Designing a minibinder against a DUF2589 domain-containing protein

The target is a DUF2589 domain-containing protein from a Polyangiaceae bacterium. The binding site spans several strands and their neighbouring loops, with a mix of hydrophobic and charged side chains.

Target sequence: MKDHSKARLANVADRFGRRIQAADHAARPDLEAFCSEFRRVRDATIIPAMRDVGEELLRQSAGGRPIGNTRYAIEIEDQPAPGREAPSVTLRLFLTPRAPHGHRITFTVITRDAVKGPEILAFLEASPPPMDIARFRPDDLTEGVVEQLIVDAVEQIYACAAELPAKP

The starting design, an 85-residue minibinder, meets this site with two helices: DEEEEEFEKLRKLVEKYDKEMRKLLMYLLNNKDLSDDEIKEIFSEYNKFRNLAEKYLSGEEEFDEEGEEKLEELFASFIFYAKSI

Predicted starting complex, target first:
């Protein structure tokens, strides 16, 4: 084989090998960049909205509302287990005595194939059936959007509690 | 006291299973390349347990030995489905 042809083959193998690895690393750097953007939106928008709603619920409870002691917690989960993990944040609401472990509203990152890319998923971890699973891009999340999602969840929780039979 | 003991047993059972199910749910959402249908099905399986547990916790349905068995079956079904993905 001619020396020129050997050099071309070495160049091709070297170039494509790095491009394949770069594509894999680019997919991972894209996910890492998305998680960093999620953390930024979490801290700047999601947590402030969670706090605003949680504090208002506390204020209204202190005003003598008939539904039990209201408290909330904001829980951040960044590394729950070994391996690759994406960040999440959960608002935990303790709105009724009939749900002593409370209700959870979670925002997290879901992994998508290379075509769809990663997304933010919001969901309610409560009964009755969860309010809709909502998907967002980071730019879609404003404090108002997050507040409305949480208020809708709270309304659903209270509506369901109001329909339950009274315990003796 | 007997009613409080039964409620506390229910609360602990639900808390135990929910903790394990949520841990697996979050792992799958964060680490697996799931289709839209797989995400919908995972949440459907998770919600079967959550909905029944809430009916017992709220008092809408009376919690008894049959209810405990149903909760265990829903928990096992979720774990089986989630691990098949």
């Amino acid at each position: 084989m001619k020396d020129h042809s050997k050099a071309r083959l070495a160049n091709v193998a070297d170039r494509f090998g790095r491009r394949i690895q770069a594509a894999d690393h680019a997919a991972r750097p894209d996910l890492e960049a998305f998680c960093s953007e999620f953390r930024r939106v979490r801290d700047a928008t999601i947590i402030p909205a969670m706090r605003d709603v949680g504090e208002e619920l506390l204020r209204q409870s202190a005003g003598g509302r008939p539904i039990g002691n209201t408290r909330y917690a904001i829980e951040i989960e960044d590394q729950p287990a070994p391996g690759r993990e994406a960040p999440s944040v959960t608002l935990r609401l303790f709105l009724t005595p009939r749900a002593p472990h409370g209700h959870r509203i979670t925002f997290t990152v879901i992994t998508r194939d290379a075509v769809k890319g990663p997304e933010i998923l919001a969901f309610l971890e409560a009964s009755p059936p969860p309010m809709d699973i909502a998907r967002f891009r980071p730019d879609d999340l404003t404090e108002g959007v997050v507040e409305q999602l949480i208020v809708d969840a709270v309304e659903q929780i209270y509506a369901c509690a109001a329909e339950l039979p009274a315990k003796p | 006291d007997e009613e409080e003991e039964e409620f506390e047993k229910l609360r602990k059972l639900v808390e135990k299973y929910d903790k394990e199910m949520r841990k697996l749910l979050m792992y799958l959402l964060n680490n697996k390349d799931l289709s839209d249908d797989e995400i919908k099905e995972i949440f459907s399986e998770y919600n079967k347990f959550r909905n029944l547990a809430e009916k017992y916790l709220s008092g809408e349905e009376e919690f008894d030995e049959e209810g405990e068995e149903k909760l265990e079956e829903l928990f096992a079904s979720f774990i089986f489905y989630a691990k098949s993905i």

All structures here are computed models, and all binding outcomes are predictions rather than measurements. Each variant is built on and compared with the working design, the best so far. Target residues are marked as such; all others are the binder's.

What do serine in place of Leu29 and tyrosine in place of Leu34 do to the strength of the complex? Leu29, in the first helix, rests on target Ile110, Leu121 and Phe123, while loop residue Leu34 grazes target Thr111 and Arg112.

They are predicted to weaken it greatly, and neither is kept. No reliable pose emerges, but serine is plausibly too small and polar to cover that hydrophobic patch.

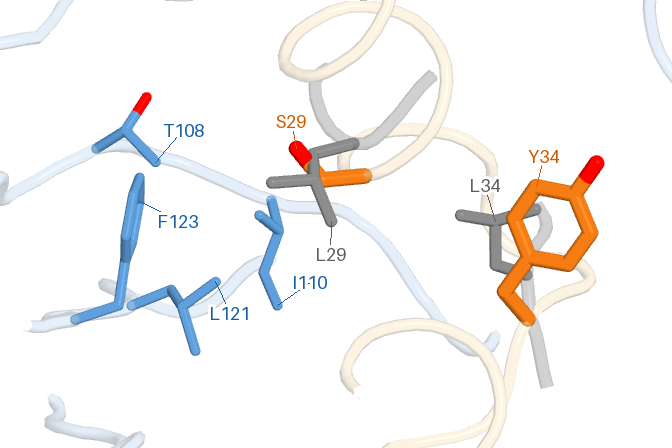
The Ser29 and Tyr34 edits with target Ile110, Leu121 and Phe123, showing old side chains in gray, new ones in orange and target residues in blue. In every panel, a dashed line is a polar contact in that particular model; a bond that most other predictions lack is treated as absent in the text.

Is the effect on affinity positive, negative or null with alanine in place of Arg22 and arginine in place of both Lys32 and Asn51? Arg22, in the first helix, forms salt bridges with target Glu77 and Glu125 and hydrogen bonds with target Thr90 and Thr106. The others hardly reach the target.

The predicted effect is strongly negative, so the working design stands. The variant has no dependable pose. Losing the arginine's polar network is a likely cause, although the edits cannot be separated.

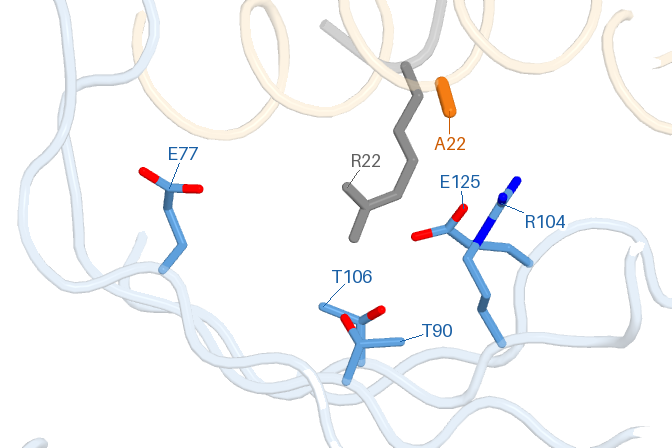
Alanine in place of Arg22, with target Glu77, Thr90, Arg104, Thr106 and Glu125.

Suppose the binder had serine in place of Tyr27, histidine in place of Asn30 and aspartate in place of Glu54. What would happen to binding? Tyr27 brushes target Glu85, Asn30 meets target Ala86 and hydrogen-bonds to target Thr108, Val109 and Thr111, and second-helix Glu54 lies against target Ser127.

Binding is predicted to improve, and this becomes the working design. The binder shifts: Ser27 has no lasting contact, His30 keeps the asparagine's partners except target Val109, and Asp54 lightly meets the target loop from Arg98 to His101. Arg50 gains a hydrogen bond to the backbone of target Gly102. The benefit may lie in this overall reseating.

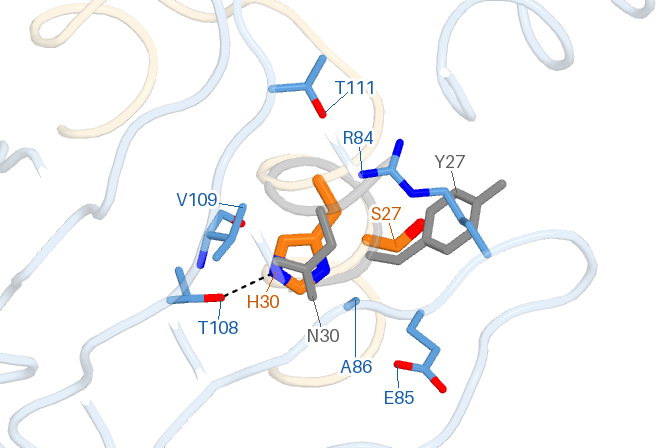
The His30 and Ser27 edits, with target Glu85, Ala86, Thr108 and Thr111.

How would complex formation respond to alanine in place of Met26, asparagine in place of Asp54 and isoleucine in place of Leu57? First-helix Met26 covers target Thr108, Asp54 skims the loop around target Pro100, and Leu57 leans on that proline.

It is predicted to be heavily disfavoured, and the edits are dropped. In a shifted pose, Ala26 only grazes target Pro80, Asn54 drifts toward target Ala126 and Ser127, and Ile57 stays on the proline. Losing methionine's bulk or aspartate's charge may unsettle the fit.

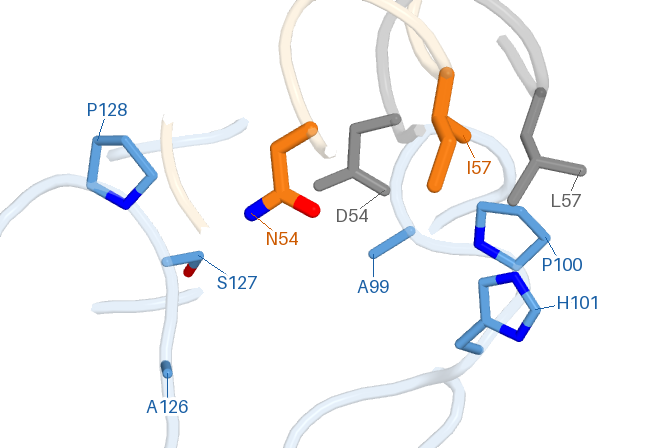
The Asn54 and Ile57 edits, with target Pro100, Ala126 and Ser127.

Is a variant with lysine in place of Arg22, isoleucine in place of Phe43 and alanine in place of Asn47 an improvement or a regression? Arg22 pairs with target Glu125 and lies against target Arg104. In the second helix, Phe43 contacts target Phe123, Glu125 and Met131, and Asn47 brushes target Ala126.

It is a predicted regression and is set aside. Lys22 retains the salt bridge and Ala47 settles on target Ala126, but Ile43 reaches only target Phe123. Reduced packing there, or the loss of arginine's broad, flat tip, could be responsible.

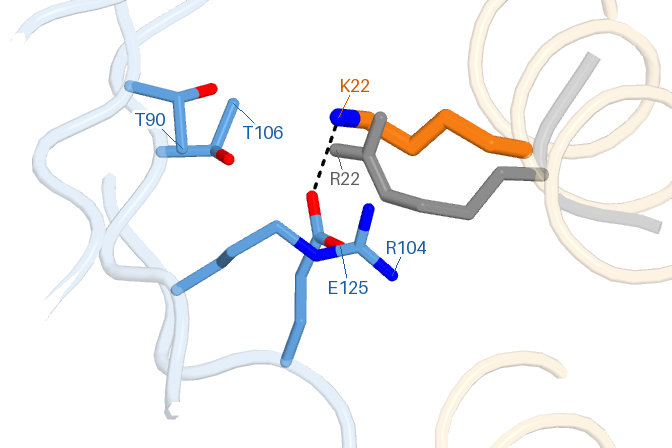
Lysine in place of Arg22, with target Thr90, Arg104, Thr106 and Glu125.

What happens to the strength of the complex with valine in place of Glu15, threonine in place of Asp18 and histidine in place of Asp36? Glu15 has no regular partner. First-helix Asp18 and second-helix Asp36 form salt bridges with target Arg104 and Arg135, respectively.

The modelled complex is much weaker, so nothing carries forward. The pose moves, Val15 grazes target His101, Thr18 loses contact, and His36 hydrogen-bonds to target Arg135. Taking the acidic partners from those arginines is probably costly.

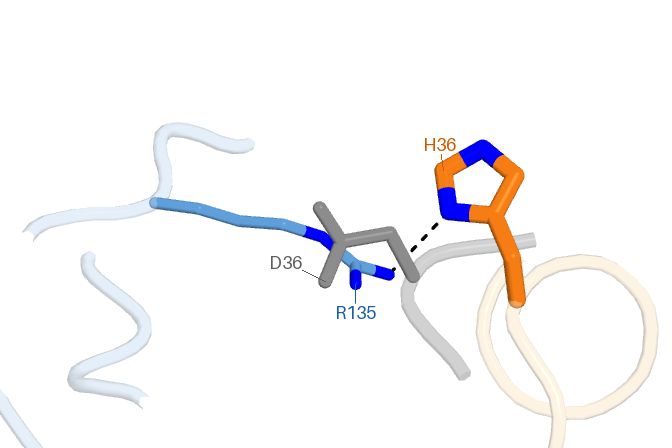
Histidine in place of Asp36 beside target Arg135, with the old binder laid onto the new pose.

Do glutamine in place of Arg22 and methionine in place of His30 have a positive, negative or null effect on affinity? Arg22 bridges to target Glu125, while His30 touches target Ala86 and hydrogen-bonds to target Thr108.

The computed effect is sharply negative, and the variant is discarded. Gln22 merely brushes target Arg104. Met30 nestles among target Leu31, Glu85, Ala86 and Val109, but this packing apparently cannot repay the lost salt bridge and side-chain hydrogen bond.

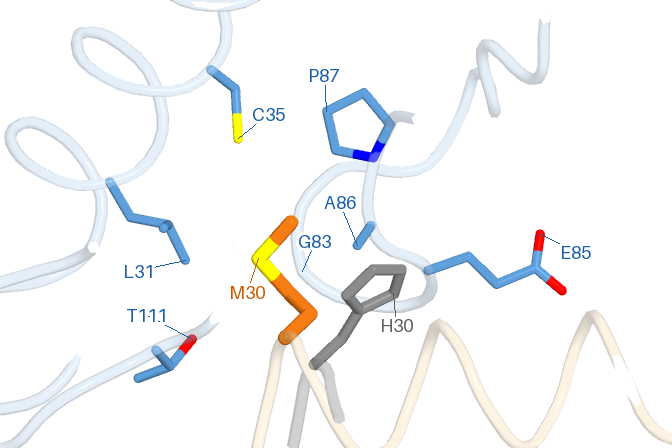
Methionine in place of His30, with target Leu31, Glu85, Ala86 and Thr111.

Suppose glutamate stood in place of Asn31 and phenylalanine in place of Leu57. How would binding change? Asn31, near the end of the first helix, skims target Arg84, and Leu57 rests on target Pro100.

Little change is predicted, and the working design stays. Glu31 remains peripheral, while Phe57 spreads along target Arg98 to His101. Losses elsewhere, including Leu29's contact with target Leu121, may offset the ring's wider reach.

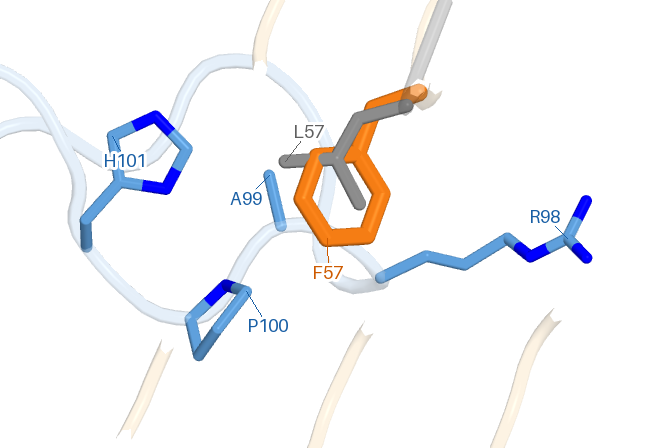
Phenylalanine in place of Leu57 beside target Arg98 to His101, with the old binder laid onto the new pose.

What is the outlook for complex formation with leucine in place of Arg22, methionine in place of Leu29 and alanine in place of Ser58? Arg22 pairs with target Glu125, Leu29 covers target Leu121 and Phe123, and Ser58, late in the second helix, meets target Arg98 and Pro100.

Formation is predicted to be strongly disfavoured, and no edit is retained. Leu22 lies on target Arg104 without a salt bridge, Met29 keeps only target Phe123, and Ala58 only target Pro100. The missing charge at position 22 is again a suspect, alongside thinner packing.

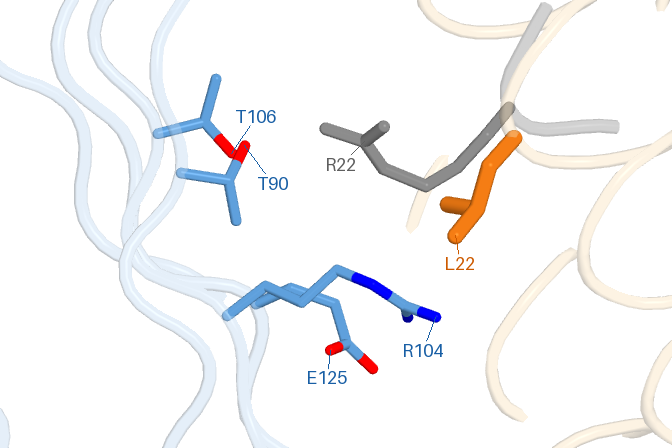
Leucine in place of Arg22, with target Thr90, Arg104, Thr106 and Glu125.

Is tyrosine in place of Phe7, together with serine in place of Asn47, an improvement or a regression? First-helix Phe7 has no persistent target contact, and Asn47 only just reaches target Ala126.

It is a predicted improvement, and both edits join the working design. Tyr7 stays off the interface, while Ser47 fits against target Ala126 and Pro128. Arg22 also regains its salt bridge with target Glu77. A smaller residue at 47 may let the helix sit closer to the target loop, though Tyr7 could contribute indirectly.

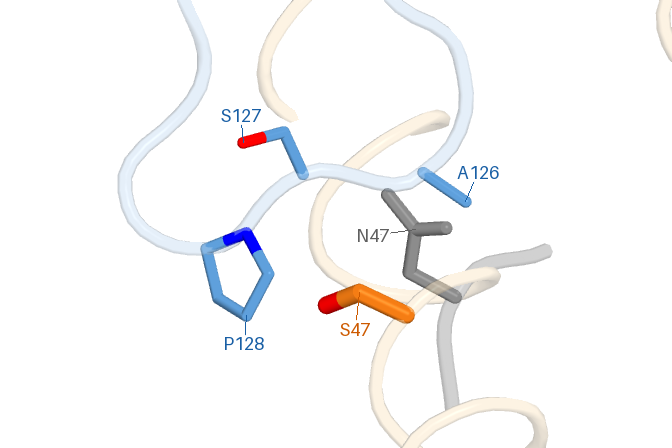
Serine in place of Asn47, with target Ala126, Ser127 and Pro128.

What do glutamate in place of both Asp18 and Asp54, and aspartate in place of Glu60, do to the strength of the complex? Asp18 engages target His101 and Arg104. Asp54 now lies on target Ala99 and Pro100 and hydrogen-bonds to the backbone of target His101. Loop residue Glu60 skims target Leu164, Pro165 and Lys167.

They weaken it greatly in the prediction and are dropped. Glu18 keeps the salt bridge to target Arg104 and Asp60 stays marginal, but Glu54 loses the backbone bond, touching only target Ala99. Since all charges are preserved, side-chain length probably matters.

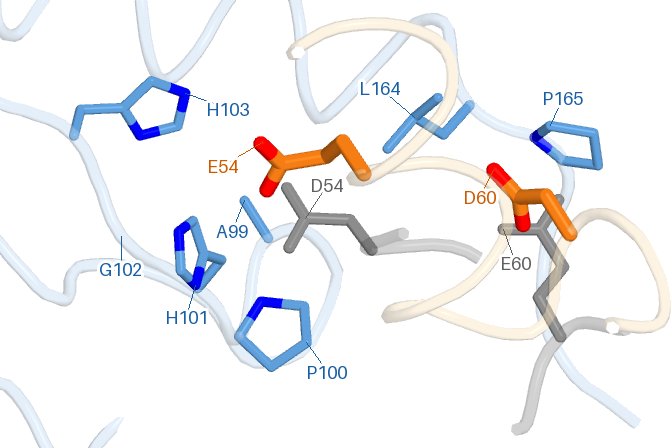
The Glu54 and Asp60 edits, with target Ala99, Pro100, His101, Leu164 and Pro165.

Is the effect on affinity positive, negative or null with asparagine in place of Ser47 and glutamate in place of Asp54? Both restore starting residues. Ser47 sits against target Ala126 and Pro128, and Asp54 against target Ala99 to His101.

It is predicted to be strongly negative, so Ser47 and Asp54 remain. Asn47 makes only glancing contacts. Glu54 hydrogen-bonds to target His101 but gives up the backbone bond and target Pro100. One or both positions seem to suit a shorter side chain.

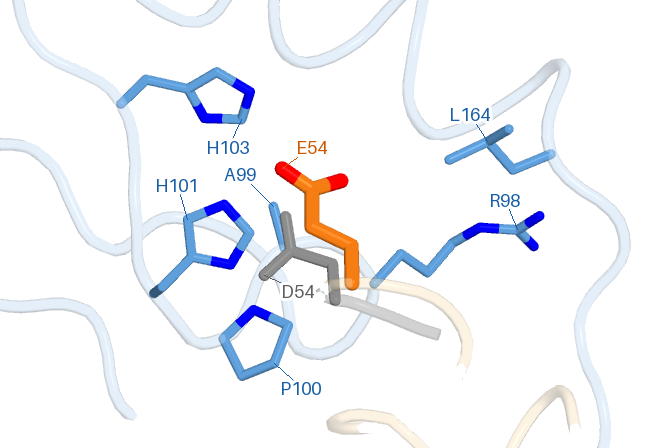
Glutamate in place of Asp54, with target Ala99, Pro100 and His101.

Suppose the binder carried glutamate in place of Leu29, histidine in place of Asp54 and glycine in place of Glu61. What would become of binding? Leu29 rests on target Phe123, Asp54 bonds to the backbone of target His101, and loop residue Glu61 grazes target Lys167.

Binding is expected to weaken severely, and the variant is rejected. With no trustworthy pose, its contacts are unknown. A charge on the hydrophobic patch and a ring where aspartate fitted are both plausible causes.

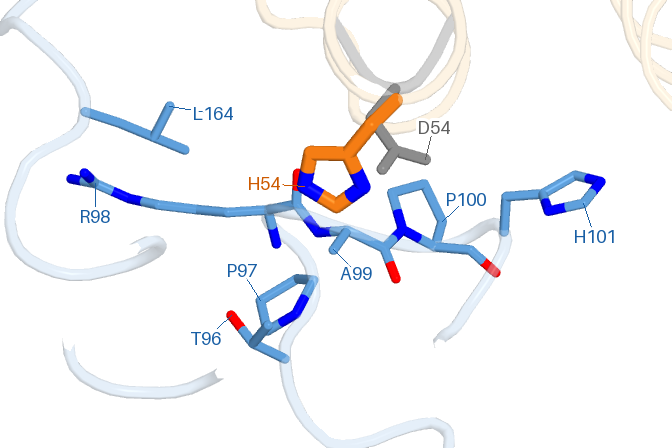
Histidine in place of Asp54 near target Arg98 to His101, with the variant laid onto the earlier design's pose.

How would complex formation fare with leucine in place of Phe43, serine in place of Asn51 and alanine in place of Ser58? Along the second helix, Phe43 meets target Phe123, Asn51 brushes target Pro128, and Ser58 contacts target Arg98 and Pro100.

Formation is predicted to be favoured, making this the working design. Leu43 touches target Phe123 and Pro130, Ser51 settles on target Pro128, and Ala58 keeps target Arg98. Leu25 and Ile39 gain contacts with target Phe123 and Leu121, respectively, suggesting that smaller side chains let the helices close over the patch. Arg22 loses target Glu77, so that bridge seems dispensable.

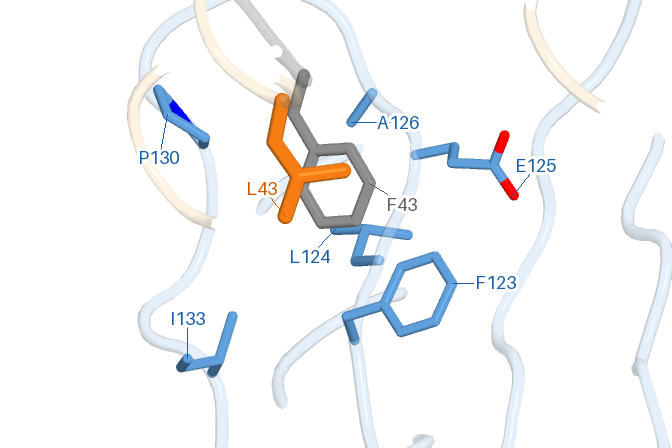
Leucine in place of Phe43, with target Phe123, Glu125, Pro130 and Ile133.

Is it an improvement or a regression to put glutamate in place of Asp18, asparagine in place of His30 and leucine in place of Ile39? Asp18 pairs with target Arg104, His30 hydrogen-bonds to target Thr108, and second-helix Ile39 covers target Leu121 and Ile133.

It is a large predicted regression and is not kept. Glu18 and Leu39 preserve those contacts, but Asn30 lacks the bond to target Thr108, and Lys40 loses a salt bridge with target Asp132. These losses may contribute, though they do not clearly explain so large a drop.

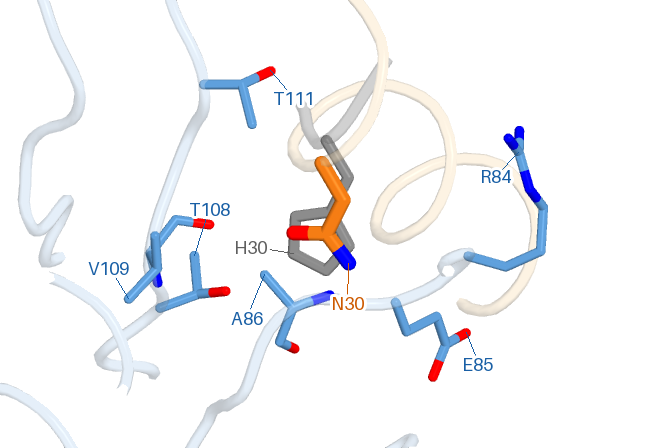
Asparagine in place of His30, with target Ala86, Thr108, Val109 and Thr111.

The best design overall carries Tyr7, Ser27, His30, Leu43, Ser47, Ser51, Asp54 and Ala58. It is predicted to bind far better than the start, with a confidently modelled interface.

Final sequence: DEEEEEYEKLRKLVEKYDKEMRKLLMSLLHNKDLSDDEIKEILSEYSKFRSLADKYLAGEEEFDEEGEEKLEELFASFIFYAKSI

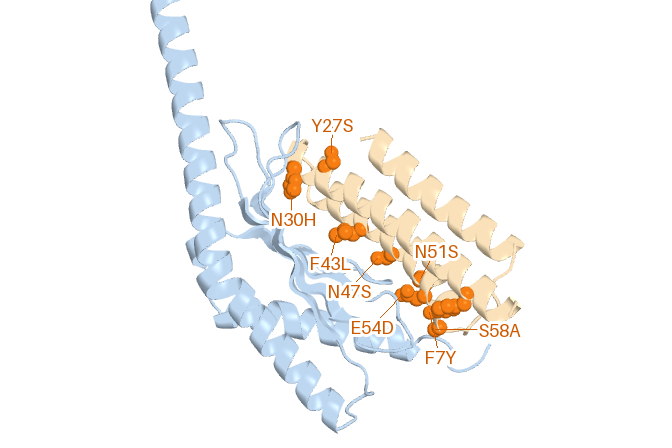
The final complex, with the target pale blue, the binder pale orange and side chains that differ from the start as orange spheres.

Because the edits come in groups, preferences at single positions are inferences. The predictions favour hydrophobic side chains over target Leu121, Phe123 and Ile133, supplied by Leu25, Leu29, Ile39 and Leu43, with Met26 and hydrogen-bonding His30 at target Thr108. Around these they favour complementary charges: Arg22 for target Glu125, Asp18 for target Arg104 and Asp36 for target Arg135. Against the loops they favour short side chains, with serines at 47 and 51 near target Pro128 and aspartate at 54 near target Ala99. They argue against a polar residue at 29, replacing Arg22 or His30, shrinking Met26, and neutralising or lengthening the aspartates at 18 and 54.